The target is a type II toxin-antitoxin system YhaV family toxin from Photobacterium.

Target sequence: MNVFEVNGYGLYALKIFNMEYRRLQAQADKLISKAEKLYAQGKVELAEQTLSKPAVKLFEAVRYITLNTVPANPNDKGFRLGNNMLGKKFNDWRRVKRKTLPDRYRLFFRFNSTPPKSIVYAWLNDETCLRKEGARTDAYHVFKGKLEAKKVPNSWDDLIAEAVALELNVEPKDGTTE

Starting minibinder sequence: SEEREREILRGMKEILDKFMRAPGSNEEPVKRVLKILALAKFGVKVSDELADELYEEVKRRIEAE

Computed backbone of the complex, before any changes:
């Protein structure tokens, strides 16, 4: 499996991240295919409306963030958590909020600048656990639960051992277009 | 890398070629679609200047057919 490299960082993900990434891509690809058909029919305005739907916007943001925003400077202070978000035990975790990511979404990752330089994308919340302070379904509460249950490894050695290559693109199969 | 950049540019030109051949296509909507699809497919933000450059290149190729 090929590991994509940006700014000297190998890009990895946990399987739970790649599963969500693949789900987002499938949703976006469905809308993109619909828009392409509408455009071919001369229905340009409807095609652009289709491409503006939330699923496309979310996937665009996640793709740009994982390939550009984080690798440009994974140590950026804006990715650091406050002490009361996950607790001091988990204070090495980083997350993206905003930066074209839609409101209430959080993308969690860790990195190591010691060669071989690596970034591991661990988890992106979905619609069932949007950021809402105080809620049991809050994104930080859910992610903390995954860490406490050891469903997401906290040690770097365990994390990188479990990680796989970040999935850059799952091309549609040839011959499925009309 | 240089190879990756060339692959992305080729992909963007293929997008333009597809949409520019559609009936009733117009320059500005085609360039907006390019910007959206470049982000979704390649993770690349396309500037207005690059969109204009690529559009004119593909237009010349289509006209030369």
């Amino acid at each position: 499996m090929n590991v994509f490299e940006v700014n000297g960082y190998g890009l990895y993900a946990l399987k739970i991240f790649n599963m969500e990434y693949r789900r987002l891509q499938a949703q976006a690809d469905k809308l993109i295919s619909k828009a392409e058909k509408l455009y071919a029919q001369g229905k340009v305005e409807l095609a652009e409306q289709t491409l503006s739907k939330p699923a496309v916007k979310l996937f665009e943001a996640v793709r740009y963030i994982t390939l550009n925003t984080v690798p440009a400077n994974p140590n950026d202070k804006g990715f650091r958590l406050g002490n009361n978000m996950l607790g001091k035990k988990f204070n090495d975790w980083r997350r993206v909020k905003r930066k074209t990511l839609p409101d209430r979404y959080r993308l969690f990752f860790r990195f190591n600048s010691t060669p071989p330089k690596s970034i591991v994308y661990a988890w992106l919340n979905d619609e069932t656990c949007l950021r809402k302070e105080g809620a049991r379904t809050d994104a930080y509460h859910v992610f903390k639960g995954k860490l406490e249950a050891k469903k997401v490894p906290n040690s770097w050695d365990d994390l990188i051992a479990e990680a796989v290559a970040l999935e850059l693109n799952v091309e549609p199969k040839d011959g499925t277009t009309e | 890398s240089e190879e990756r950049e060339r692959e992305i540019l080729r992909g963007m030109k293929e997008i333009l070629d597809k949409f520019m051949r559609a009936p009733g296509s117009n320059e500005e909507p085609v360039k907006r679609v390019l910007k959206i699809l470049a982000l979704a497919k390649f993770g690349v933000k396309v500037s207005d200047e690059l969109a204009d450059e690529l559009y004119e290149e593909v237009k010349r190729r289509i006209e030369a057919e």

All structures and outcomes here are computed, so each shift in binding is a prediction rather than a measurement.

The first mutant carries Leu37Tyr, in the binder's second helix, where leucine rests against the target's Ile32. Compared with the reference, meaning the best design so far and for now the starting one, it is expected to reduce affinity. The mutant has no reliable predicted placement, but tyrosine may be too bulky or too polar for this hydrophobic contact.

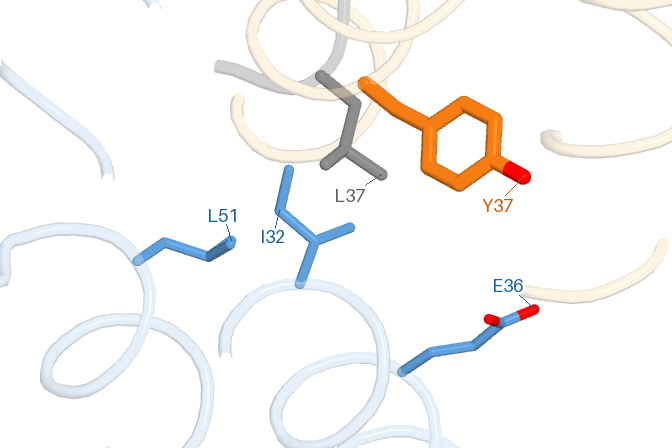
Leu37Tyr near target Ile32, Glu36 and Leu51, with the old side chain gray, the new one orange and target residues blue. Dashes in these pictures mark polar contacts in a single prediction; only those that persist from model to model count as bonds in the text.

Lys18Tyr/Ala22Thr alters a first-helix lysine that forms a salt bridge with target Glu36, and an alanine in the following loop that lies against target Tyr39. The pair is expected to reduce affinity sharply, and its binding geometry is uncertain. Tyrosine cannot supply the positive charge, and branched threonine may crowd the target's ring; either could be responsible.

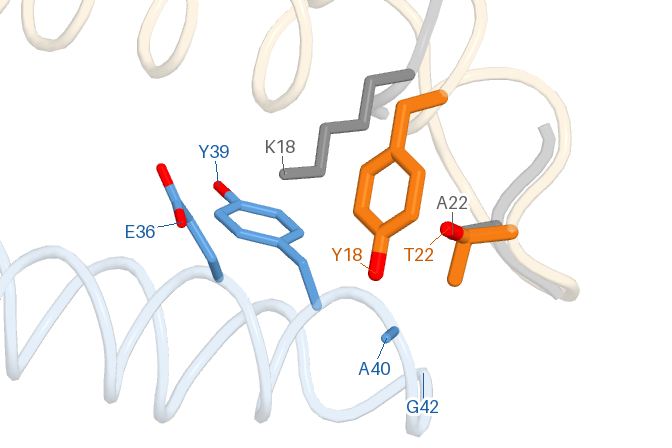
Lys18Tyr/Ala22Thr with target Glu36, Tyr39, Ala40 and Gly42.

Phe19Met/Arg32Tyr/Leu39Glu spans the first and second helices. Phe19 contacts the target's Glu36 and Tyr39, Arg32 forms a salt bridge with its Glu48, and Leu39 lies against its Glu60 and Tyr64. These changes are expected to reduce affinity greatly. No dependable complex emerges, but charge offers a plausible explanation: the mutant gives up a salt bridge and puts a carboxylate beside an acidic target residue.

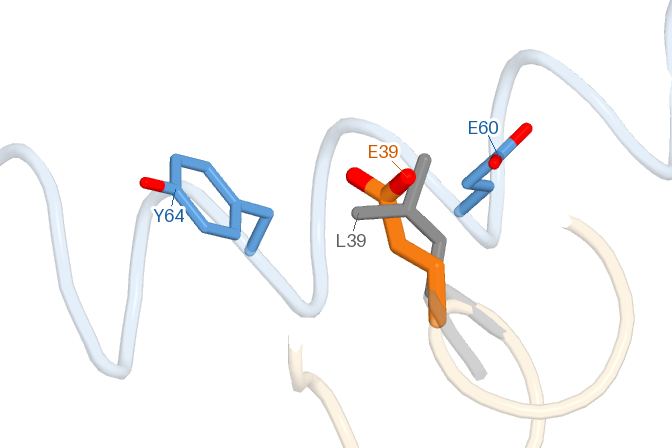
Leu39Glu beside target Glu60 and Tyr64.

In Pro23Leu/Ile36Trp/Gly43Phe, the original loop proline grazes target Ala40 and Gly42, the second-helix isoleucine meets target Leu51, and the glycine just past that helix hydrogen-bonds through its backbone to target Asn68. A large reduction in affinity is expected. The new contacts cannot be assigned, though every replacement adds bulk, so crowding or distorted loops may be to blame.

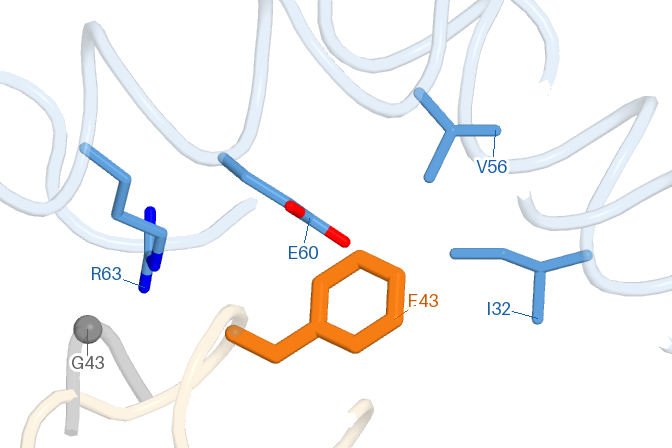
Gly43Phe laid onto the reference pose, with target Ile32, Val56, Glu60 and Arg63.

Ala22Asp changes only the loop alanine that touches target Tyr39. It is expected to reduce affinity substantially, and the binder cannot be placed with confidence. Alanine's methyl group can sit close to an aromatic ring, whereas aspartate is larger and costly to strip of water. This position probably prefers a small, nonpolar side chain.

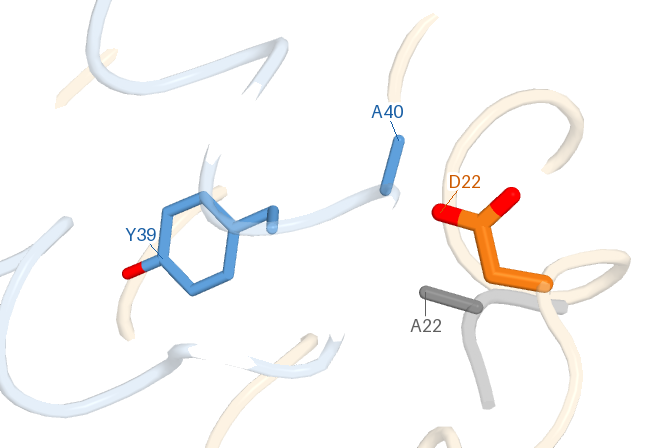
Ala22Asp with target Tyr39 and Ala40.

Arg32Val replaces the second-helix arginine that pairs with target Glu48. On its own, this change is expected to reduce affinity steeply. There is no trustworthy structure to inspect, but valine has neither the reach nor the charge to maintain the salt bridge, and that is the likely cost.

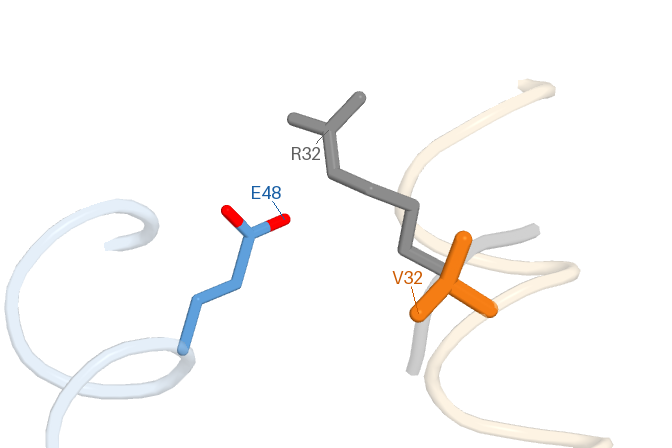
Arg32Val opposite target Glu48.

Pro23Asp/Ser25Asp/Lys45Leu lies entirely in the binder's loops. Pro23 brushes target Ala40 and Gly42, Ser25 just reaches target Tyr39, and Lys45 leans on target Tyr64. The mutant is expected to reduce affinity. Leucine keeps the Tyr64 contact, while neither aspartate finds a steady partner. Binder Lys41 gains a salt bridge to target Glu36, but Lys18 stops packing against that glutamate, and target Tyr39 loses its packing with binder Ala22 and its hydrogen bond to the backbone of binder Val30. The aspartates may be unsettling the loop around Tyr39.

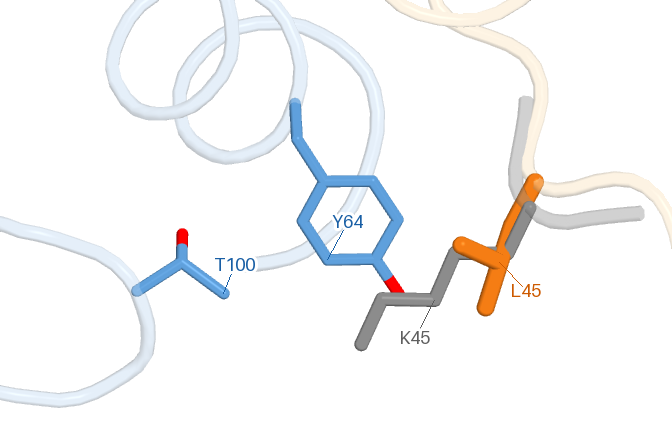
Lys45Leu with target Tyr64 and Thr100.

Phe19Ser/Phe42Leu/Lys45Glu replaces the ring lying on target Glu36 and Tyr39, a ring at the end of the second helix that skims target Arg63 and Leu67, and the lysine on target Tyr64. Reduced affinity is expected, with no clear bound arrangement. Serine offers little packing surface, which may matter, but its effect cannot be separated from the others.

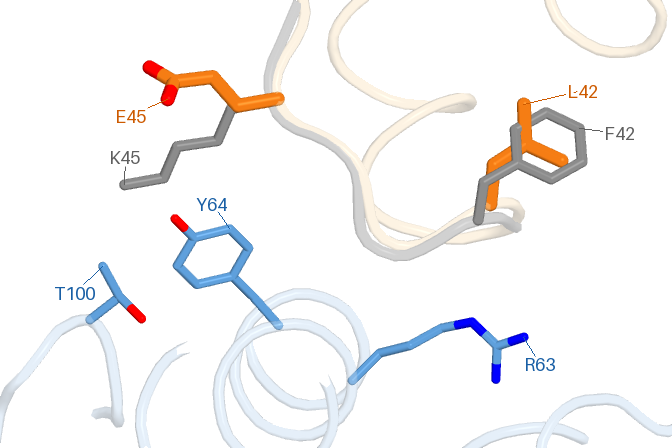
Phe42Leu/Lys45Glu laid onto the reference pose, with target Arg63, Tyr64 and Thr100.

Phe42Tyr/Gly43Gln alters the same lightly engaged Phe42 and the neighboring glycine, whose backbone bonds to target Asn68. Together they are expected to reduce affinity markedly, and the new contacts are unresolved. Glycine allows backbone angles that are often needed where a helix ends, so losing it could hurt both here and in the mutant containing Gly43Phe.

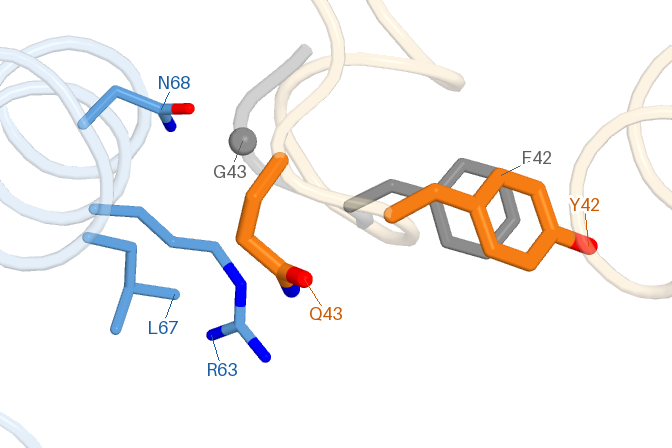
Phe42Tyr/Gly43Gln with target Arg63, Leu67 and Asn68.

Ala22Glu/Arg32Met/Lys41Arg changes the alanine on target Tyr39, the arginine paired with target Glu48, and a second-helix lysine in marginal contact with target Arg63 and Asn169. This combination is expected to reduce affinity severely and yields no convincing complex. Lys41Arg preserves charge, so suspicion falls more readily on the other changes.

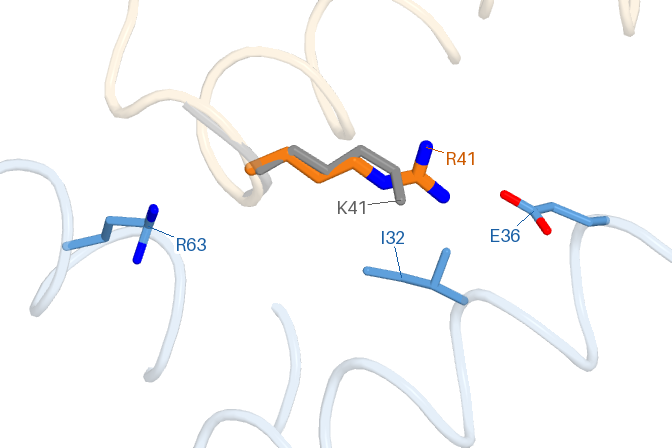
Lys41Arg laid onto the reference pose, with target Ile32, Glu36 and Arg63.

Arg32Met now appears alone, at the salt bridge to target Glu48. It is expected to reduce affinity greatly, again without a reliable placement. Methionine is long and flexible, yet fares poorly just as valine does, which suggests that length cannot stand in for arginine's charged tip.

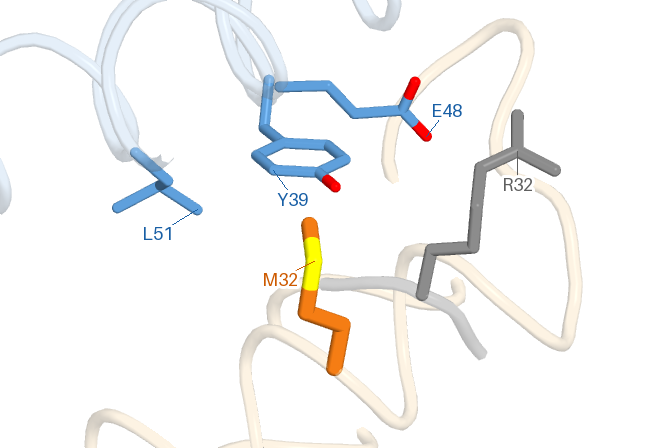
Arg32Met with target Tyr39, Glu48 and Leu51.

Lys18Met/Leu37Asp replaces the binder's partners for target Glu36 and Ile32, respectively. Affinity is expected to be much reduced, and how this mutant would sit is unclear. A charge against hydrophobic Ile32 is probably unfavorable, and the missing salt bridge may contribute. The starting design remains the reference.

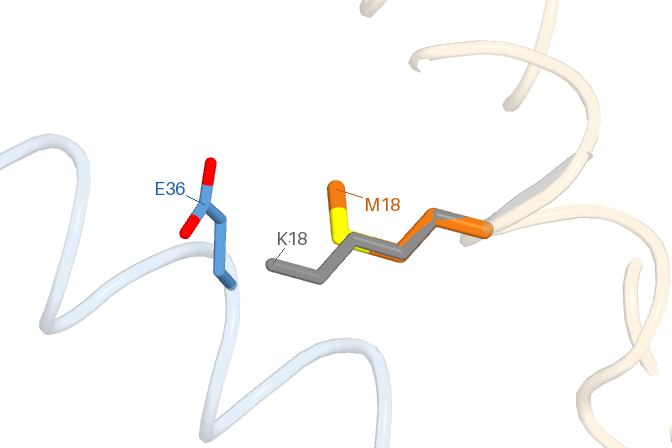
Lys18Met laid onto the reference pose, beside target Glu36.

Glu7Lys/Gly11Gln changes first-helix positions that have no steady contact with the target. The pair is expected to enhance affinity and becomes the reference. Both new side chains pack against Pro172 in the target's C-terminal tail, where Lys7 also forms a salt bridge with Asp174 and Gln11 hydrogen-bonds to the backbone of Lys173. Binder Arg4 joins them, bonding to the target's Val170 backbone, pairing with its Glu171 and touching its Pro172. Engaging the tail apparently outweighs the loss of binder Lys18's contacts with target Glu36 and of binder Gly43's bond to target Asn68, although neither change can be credited alone.

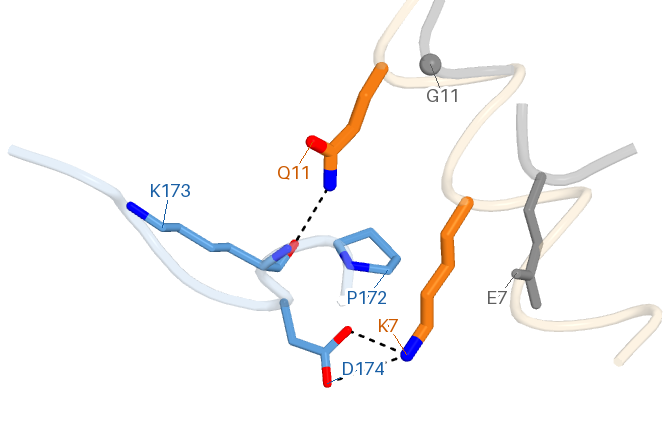
Glu7Lys/Gly11Gln with target Pro172, Lys173 and Asp174.

Pro29Lys/Ile36Glu is made in the second helix of this new reference, where Pro29 lightly touches target Tyr39 and Glu48, and Ile36 sits against target Leu51 and Glu60. It is expected to reduce affinity and is not kept. The lysine only grazes target Tyr39 and Val44, while the glutamate still meets Leu51. Nearby binder residues gain packing on target Leu51 and Ile32, but Arg4 loses its salt bridge, and binder Ile8 and Ala22 part from target Pro172 and Tyr39. A carboxylate on a hydrophobic patch may be shifting the whole binder.

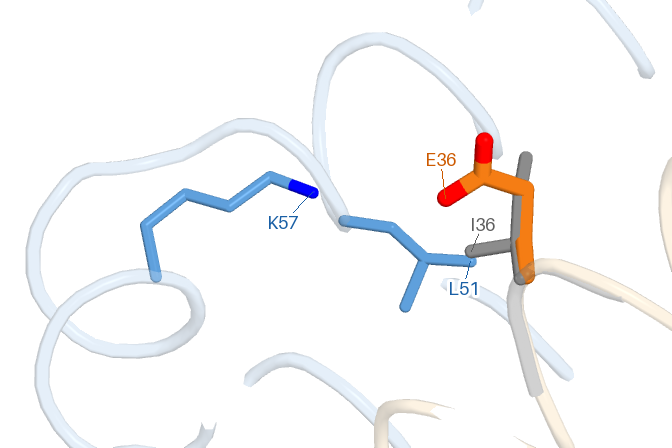
Ile36Glu with target Leu51 and Lys57, the reference binder laid onto the new pose.

Phe19Leu/Glu27Arg/Lys41Tyr replaces the ring on target Glu36 and Tyr39, a second-helix glutamate with no steady partner, and a lysine that in the current reference forms a salt bridge with target Glu36. Enhanced affinity is expected, and all three changes are carried forward. Leu19 retains the Tyr39 contact, and Arg27 remains unengaged. Tyr41 packs against target Ile32 and Pro172, hydrogen-bonds to Glu36, and bonds through its backbone to target Arg63. Binder Gly43 regains its bond to target Asn68, while Arg4 lets go of the tail. The tyrosine, linking a target helix to the tail, seems the likeliest contributor, but this mutant does not isolate it.

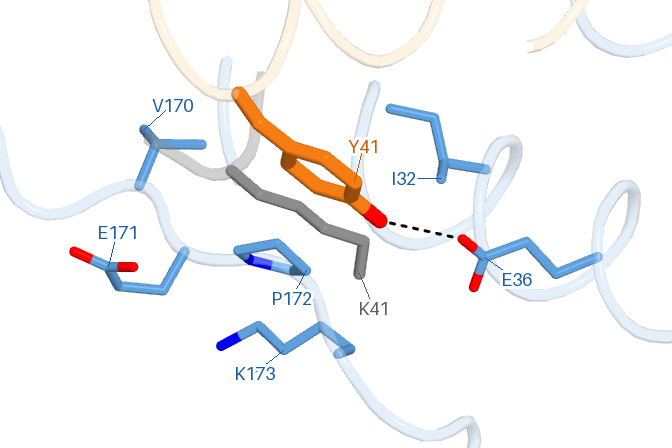
Lys41Tyr with target Ile32, Glu36, Val170, Glu171, Pro172 and Lys173.

Ala40His changes a second-helix residue whose backbone hydrogen-bonds to target Arg63. It is expected to enhance affinity and joins the reference. Histidine keeps that bond, packs against target Ala28, Asp29, Ile32 and Phe59, and adds a hydrogen bond to Asp29. Its ring probably fills space that alanine leaves empty while offering a polar partner to the aspartate.

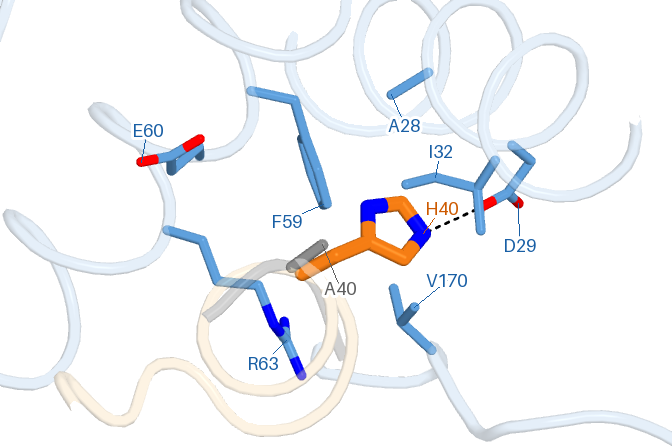
Ala40His with target Ala28, Asp29, Ile32, Phe59, Glu60, Arg63 and Val170.

Tyr41His exchanges the tyrosine that now contacts target Ile32, Glu171 and Pro172 and bonds to target Glu36 and Arg63. The change is expected to reduce affinity sharply and is dropped. Histidine retains only the hydrogen bond to Glu36, and binder Pro29 also loses its packing on target Val44. That hydrogen bond thus seems insufficient without the packing supplied by tyrosine's larger ring.

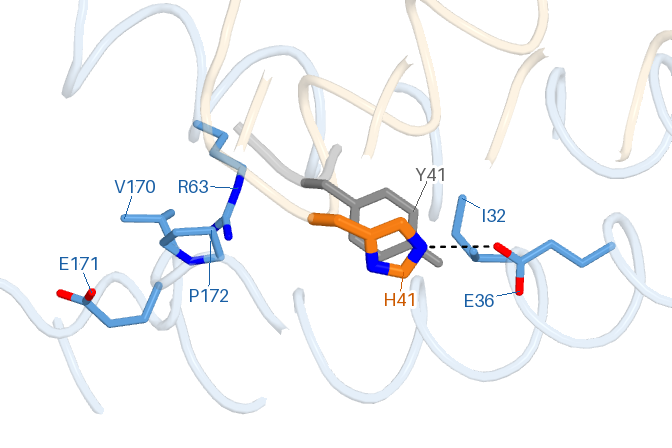
Tyr41His with target Ile32, Glu36, Arg63, Val170, Glu171 and Pro172.

The best design overall carries Glu7Lys/Gly11Gln/Phe19Leu/Glu27Arg/Ala40His/Lys41Tyr. Together these changes are expected to enhance affinity greatly over the start, and the interface is predicted with confidence.

Final sequence: SEERERKILRQMKEILDKLMRAPGSNREPVKRVLKILALHYFGVKVSDELADELYEEVKRRIEAE

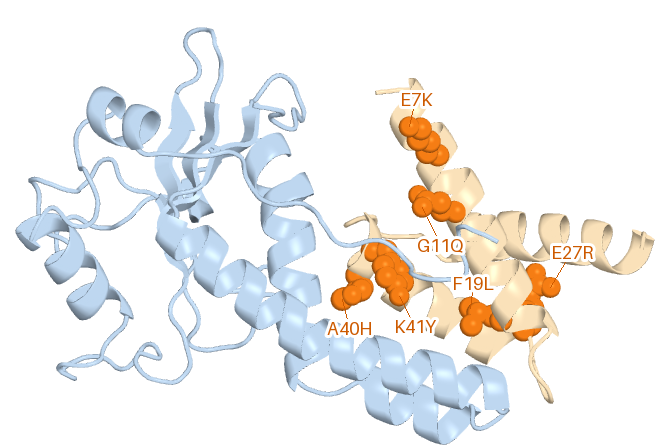
The final complex, with the target pale blue, the binder pale orange and side chains that differ from the start as orange spheres.

Against this target, the predictions favor a binder whose second helix carries most of the interface. They point to arginine at 32 for target Glu48, histidine at 40 to pack and hydrogen-bond beside target Asp29, and tyrosine at 41 to span target Ile32, Glu36 and the tail. Around these, the binder's nonpolar Val33, Ile36, Leu37 and Leu39 cover target Tyr39, Leu51, Ile32 and Tyr64. A hydrophobic residue at 19 and a small one at 22 appear to suit target Tyr39, and glycine at 43 looks worth keeping, though it is never changed alone. Lys7 and Gln11 are favored as a pair, but their tail contacts do not persist in the final model, so their lasting role is uncertain. The predictions argue against removing the charge at 32, using histidine at 41 or tyrosine at 37, and placing an acidic side chain at 22 or, less certainly, at 36, 37 or 39.